The target is the sigma subunit of an AP complex from Blastocystis; AP complexes help sort cargo into transport vesicles. Its site is a short helical stretch with exposed hydrophobic and acidic side chains, bordered by loops.

Target sequence: MIQWVLLVSRQGKIRLQQFYTGATPREIQSITRNAINQVLSRPARYCNYIEQKDSKIVFKRFASLYFIISIDKDENELMALEFIQHYVEVLDQYYGNVCELDIIFHYDKAYHVLNELCIGGRILETNKREILRVCTAQDKMETDAKAASKTGFAGLSSLGL

The starting design is a 63-residue helical minibinder: MRRRLSRERFYRWHQAAKRRIYEAPISEERREELMDELEALIEYLGGDEEVVERAFRRVLRLL

Modelled complex:
Amino acid sequence: MIQWVLLVSRQGKIRLQQFYTGATPREIQSITRNAINQVLSRPARYCNYIEQKDSKIVFKRFASLYFIISIDKDENELMALEFIQHYVEVLDQYYGNVCELDIIFHYDKAYHVLNELCIGGRILETNKREILRVCTAQDKMETDAKAASKTGFAGLSSLGL
Amino acid sequence: MRRRLSRERFYRWHQAAKRRIYEAPISEERREELMDELEALIEYLGGDEEVVERAFRRVLRLL
């Protein structure tokens, strides 16, 4: 099973954090710090997993983000890499060529996708089309709920874009 | 009286620049280079509008 998921910048800033274990806030801080340090310090030519005492860390970089997950010691590392690939593919289609700033500005979308892929540390066997359908429906309900408030923005005229 | 660029406008400029890079007739390797440059502009978030505008124009000139 998956113990936790992190999306982390090249500078070590957490963009998404999801724990499925009953770790305390202090334990979470220690676990995340140690995992980030080990992943970011690892030479690029080395393999995409790191053995721990009671778990395995599996990670992969896509653009400026590191996707880092912890799995149980007896879990399959290849399944974990496949999970990361699937998550990225869904995010890429959902956001439209996903990058770090998209996650920063719309982190709720990244959590919605994750929740369709994984519940309580168990990976769900759902296809990309189904996940996107559910997440798009959630976005519509949230947009409809917010339509009652008035907002206005200035355009992009100064860039000529 | 300097005008700071709002977070929302910064993101809109970023999205517009990203669209330009992905629509451009360039190689995947070149696109990756330009996207690296564009993503580095996060350092300008909350900055002065004229400074941020120059930074975005610098990236787009690389197309």

At the outset, the binder's first two helices lie against the target's L101, D102 and F105 and reach the loops around S64 and N97. Each trial adds mutations to the template, meaning the best design so far, and is compared with it. All structures and binding effects here are computed rather than measured, so they may be mistaken.

Does changing R to K at position 7, E to D at 49 and F to P at 56 weaken or strengthen binding? It weakens predicted binding sharply. The binder's R7 originally rests on the target's F105, but the variant has no reliable placement. Positions 49 and 56 start without stable target contacts, though a proline in the third helix could upset the fold.

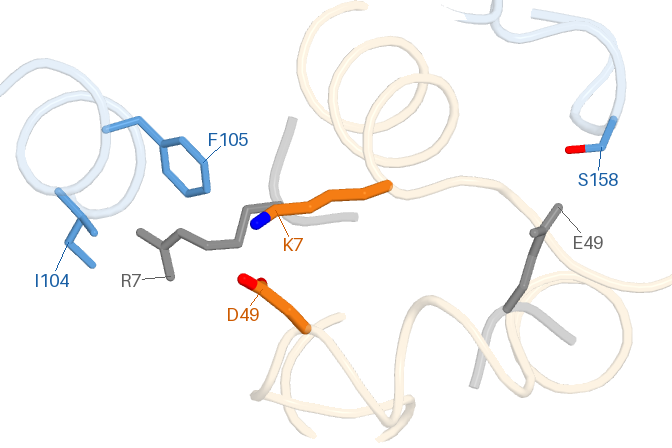
R to K at 7 and E to D at 49, overlaid on the earlier pose near the target's I104, F105 and S158, with old side chains gray, new ones orange and target residues blue. Each close-up shows one of several predicted models, with close polar atoms joined by dashes; a bond that most other predictions lack is treated as absent in the text.

Suppose the template acquires E to S at position 39 and L to M at 45: which way does binding move? Upward, the prediction says. Serine keeps the hydrogen bond to the target's S64 while removing a negative charge beside its E100, plausibly easing repulsion. Methionine reaches the target's L101 as well as F105. The binder also shifts, and its Q15 gains a hydrogen bond to the target's D102. Either mutation could be responsible, and both enter the template.

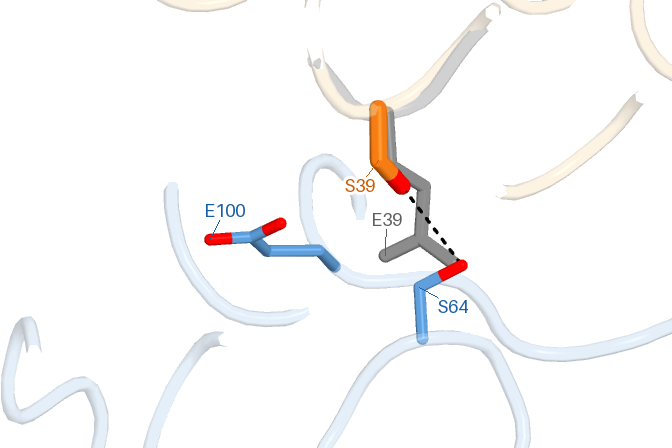
E to S at 39 beside the target's S64 and E100, with the old binder overlaid on the new pose.

If we swap in R to L at position 7 and Y to R at 11, does the binder hold on any differently? Yes, it is predicted to lose much of its hold. In the template, Y11 lies against the target's L101, D102, F105 and H106 and hydrogen-bonds to D102. The variant finds no convincing pose, perhaps because flexible, charged arginine is a poor substitute for that ring, though R7 changes too.

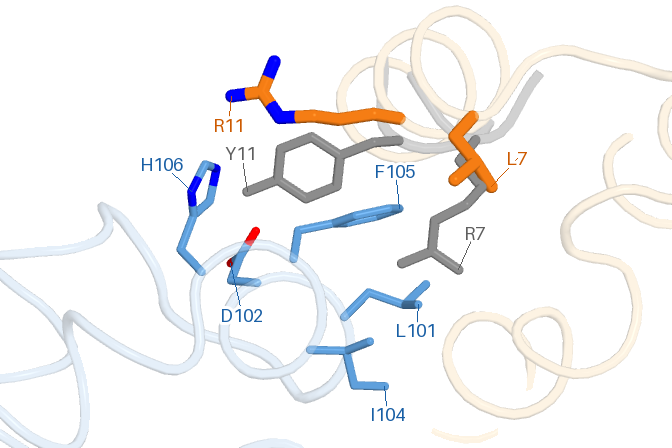
Y to R at 11 and R to L at 7, with the target's L101, D102, I104, F105 and H106.

With R to E at position 9, M to R at 35 and E to P at 43, is binding tightened or loosened? Tightened, by the look of the model. The binder's M35 offers only a backbone hydrogen bond to the target's S64. Arginine instead lies along the target's A63 and C99 and hydrogen-bonds to the V98 backbone, a good use of its long stem and polar tip. The binder's M45 meanwhile leaves F105. Positions 9 and 43 make no lasting contact, so R35 is the likeliest contributor, though it is never tested alone. All three mutations carry forward.

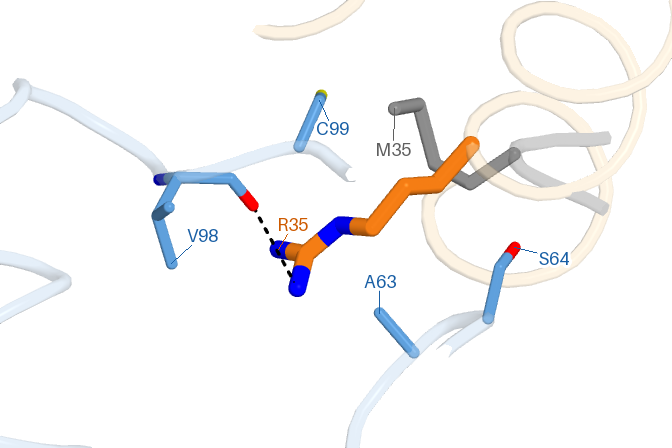
M to R at 35 among the target's A63, S64, V98 and C99.

What do A to V at position 16 and E to K at 53 do to binding? They leave it about unchanged in the prediction. Neither original residue has a steady contact. Valine now meets the target's L156 and lysine grazes S158, but these touches near the end of the target's chain seem to add little. The template stays.

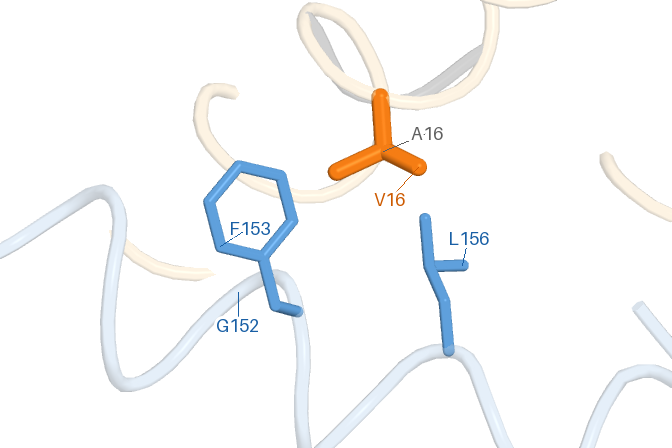
A to V at 16 near the target's G152, F153 and L156, with the old binder overlaid on the new pose.

What happens to affinity with R to K at position 7 and E to L at 8? Computed affinity stays about level. Lysine only brushes the target's F105, where arginine rests against it, and leucine takes over glutamate's contact with the same ring. This edge appears tolerant, unless the effects cancel. Neither mutation is kept.

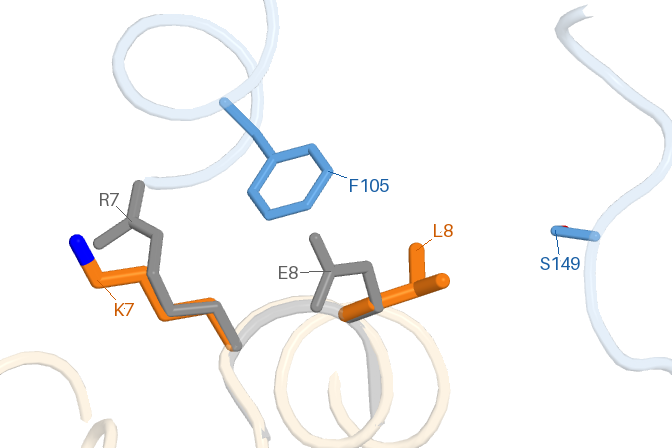
E to L at 8 and R to K at 7 near the target's F105 and S149, with the old binder overlaid on the new pose.

Do R to P at position 2, V to A at 51 and L to R at 62 weaken or strengthen binding? Neither; predicted binding is steady. These binder positions, in the opening loop and third helix, have no lasting target contact before or after, which probably explains it. The template stands.

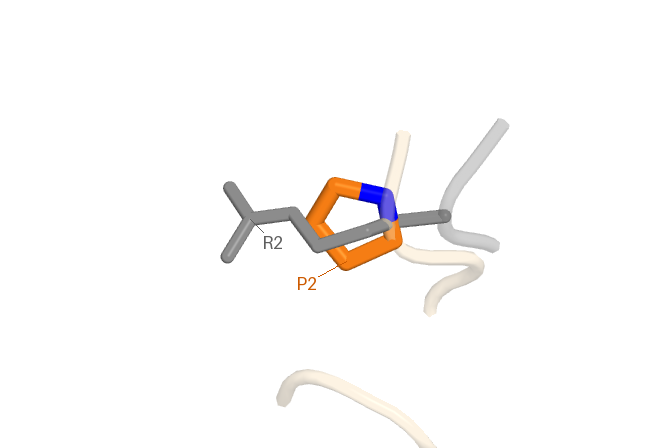
R to P at 2, with the old binder overlaid on the new pose and no target residue close enough to draw.

If the template takes on R to K at position 35 and D to F at 36, where does binding go? Downward, according to the model. Lysine keeps the contacts with the target's V98 and C99 but loses A63. The template's D36 forms a salt bridge with the target's R61 and a hydrogen bond to S64, whereas phenylalanine just leans on the target's R10 and S64. Losing those polar links is a plausible cost, so R35 and D36 remain.

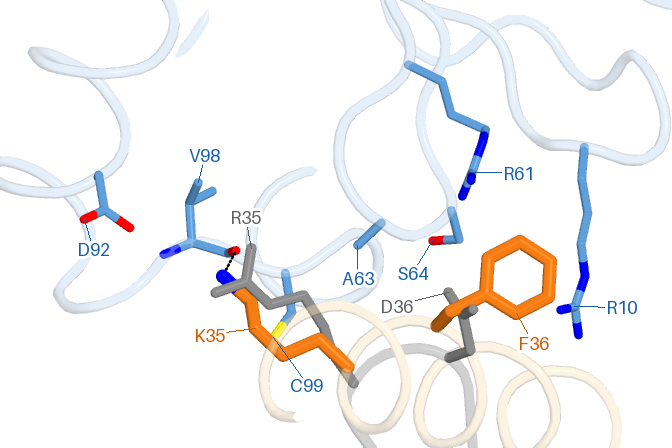
R to K at 35 and D to F at 36, with the target's R10, R61, A63, S64, D92, V98 and C99.

Does the binder grip differently with Y to F at position 11 and K to S at 18? Yes, its predicted grip is far weaker. Phenylalanine keeps most of the ring contacts but has no hydroxyl for the target's D102. The template's K18 salt-bridges to D102 and hydrogen-bonds to the target's G96 and N97 backbone, while short serine reaches only N97. The binder's Q15 lets go of D102 too, suggesting that leaving this acid without its partners is expensive.

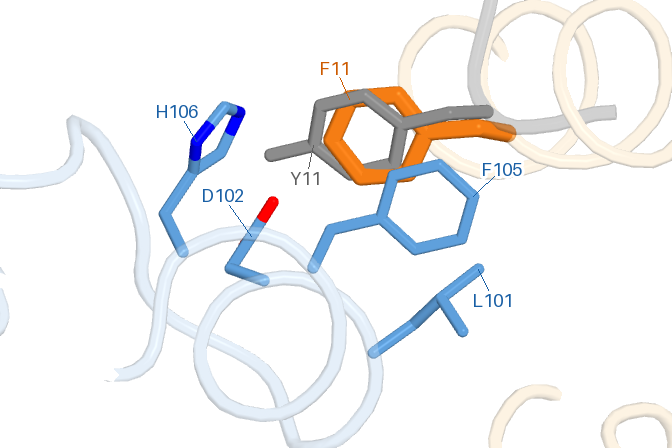
Y to F at 11 against the target's L101, D102, F105 and H106.

Is binding tightened or loosened by Y to T at position 11 and E to R at 32? Greatly loosened, the model suggests. Of tyrosine's target partners, threonine retains only F105; it has a hydroxyl, but apparently lacks the reach to use it on D102. Position 32 gives up just a faint touch on the target's A63, making the missing ring the likelier cause.

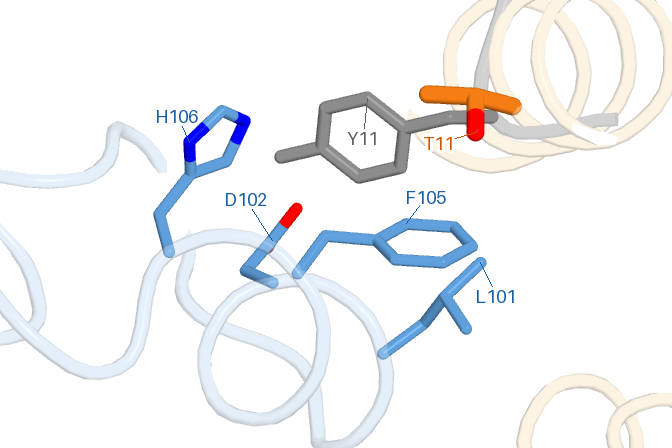
Y to T at 11 facing the target's L101, D102, F105 and H106.

How do R to L at position 7 and K to F at 18 affect binding? They are expected to impair it severely. Leucine still meets the target's F105. Phenylalanine lies on the target's N97, V98 and C99 but cannot supply lysine's salt bridge or hydrogen bonds. The binder shifts, and its H14 and R35 lose the target's C99. Hydrophobic bulk seems a poor trade for charge here, although position 7 may share the blame.

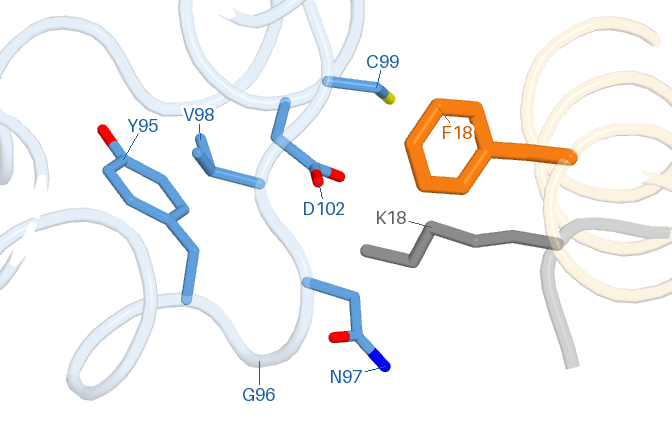
K to F at 18 beside the target's Y95, G96, N97, V98, C99 and D102.

What do Y to H at position 11 and I to S at 42 do to affinity? They lower predicted affinity drastically. The template's I42 sits against the target's E100, L101 and I104, and with Y11 it flanks L101. Making both smaller and more polar probably strips that hydrophobic cover, but the variant's placement is too uncertain to read contacts from.

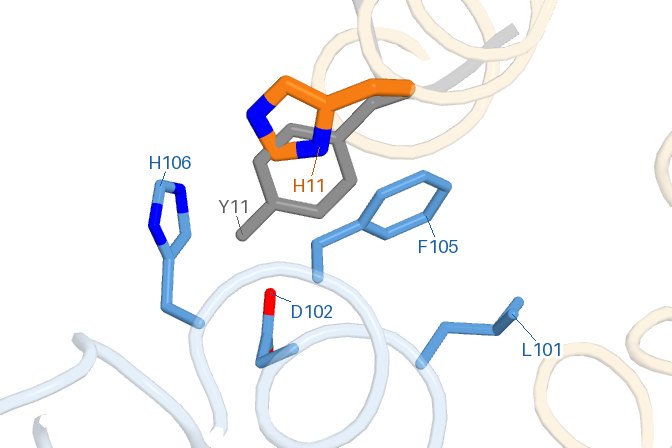
Y to H at 11, with the target's L101, D102, F105 and H106.

Do Y to V at position 11, K to F at 18 and S to A at 39 weaken or strengthen binding? They weaken it greatly in the prediction. The replacement side chains cannot hydrogen-bond, whereas the template's Y11 and K18 engage the target's D102, and its S39 engages S64 and E100. No dependable pose emerges, and the individual costs cannot be separated.

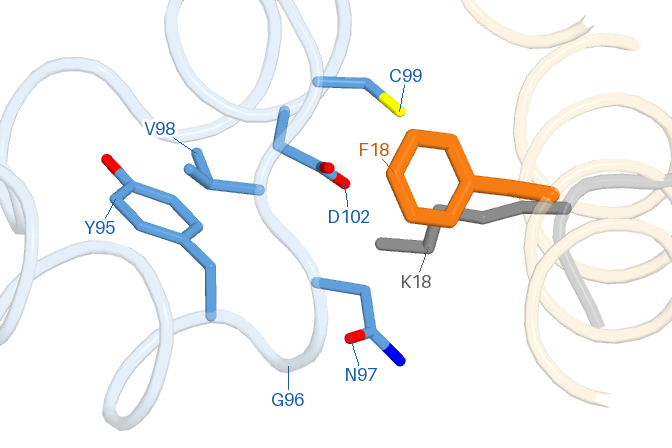
K to F at 18, overlaid on the earlier pose near the target's Y95, G96, N97, V98, C99 and D102.

Imagine the template with F to M at position 10, Y to F at 11 and H to S at 14: which way does binding move? Far downward, most likely. All three original residues touch the target's L101. In the shifted pose, methionine moves to the target's F105, phenylalanine holds only F105 and H106, and serine keeps L101 but loses C99. New hydrogen bonds from the binder's R7 to the target's I104 and F105 backbone apparently cannot compensate.

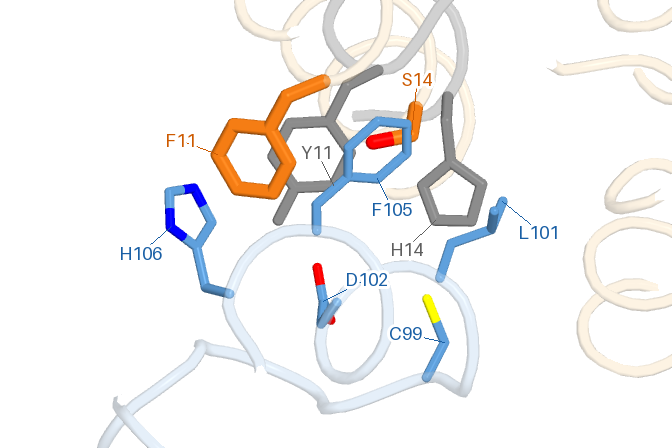
Y to F at 11 and H to S at 14, with the target's C99, L101, D102, F105 and H106.

If we swap in H to Y at position 14 and D to L at 36, does the hold change? Yes, the modelled hold is much poorer. Tyrosine keeps the target's L101 but loses C99. Leucine rests on the target's A63 and S64, giving up aspartate's bonds to R61 and S64, and the binder's Q15 and S39 lose hydrogen bonds as well. This again hints that position 36 needs its acid, though the larger ring at 14 may also hurt.

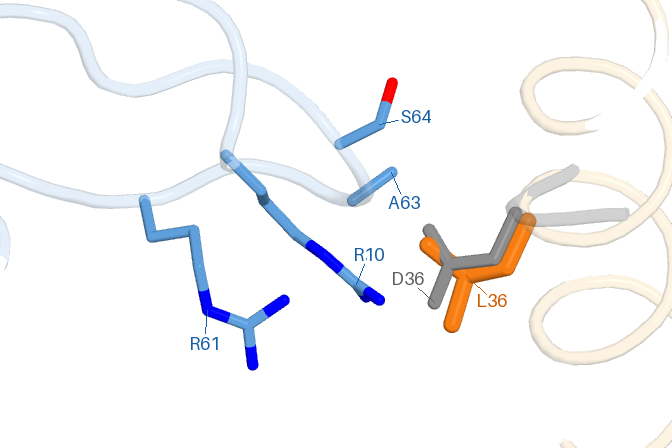
D to L at 36 near the target's R10, R61, A63 and S64.

With E to A at position 23 and S to D at 39, is binding tightened or loosened? Loosened, going by the prediction. Position 23 has no stable contact either way. Aspartate keeps serine's hydrogen bond to the target's S64 but loses E100, and as the binder shifts, its D36 releases S64. Like the starting glutamate, an acid here is probably repelled by E100, so the template keeps serine.

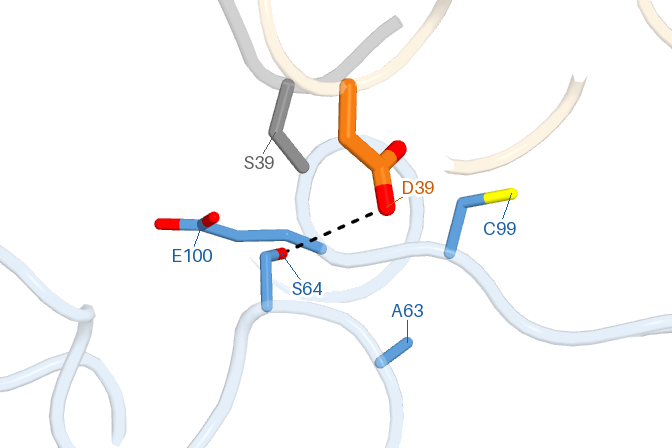
S to D at 39 beside the target's A63, S64, C99 and E100.

The best design therefore combines R to E at position 9, M to R at 35, E to S at 39, E to P at 43 and L to M at 45. It is predicted to bind far better than the start, with a confidently modelled interface.

Final sequence: MRRRLSREEFYRWHQAAKRRIYEAPISEERREELRDELSALIPYMGGDEEVVERAFRRVLRLL

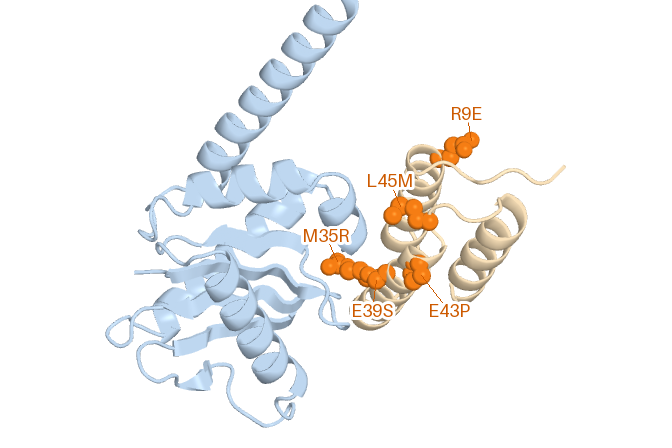
The whole final complex, with the target pale blue, the binder pale orange and side chains that differ from the start as orange spheres.

What does this target want from a binder? On the first helix, the predictions favor tyrosine at 11, with its ring against the target's L101, F105 and H106 and its hydroxyl on D102. They also favor lysine at 18 and glutamine at 15 to partner that same acid. The binder's F10, H14, I42 and M45 complete the cover over the target's L101.

On the second helix, they favor arginine at 35 to reach the target's V98 backbone, aspartate at 36 to pair with R61, and a small, neutral hydrogen-bonding residue at 39, namely serine, between S64 and E100.

They disfavor an acid at 39, hydrophobic replacements at 18 or 36, and every substitute tried for Y11. Since mutations always come in groups, these preferences are inferences, strongest where the same pattern recurs.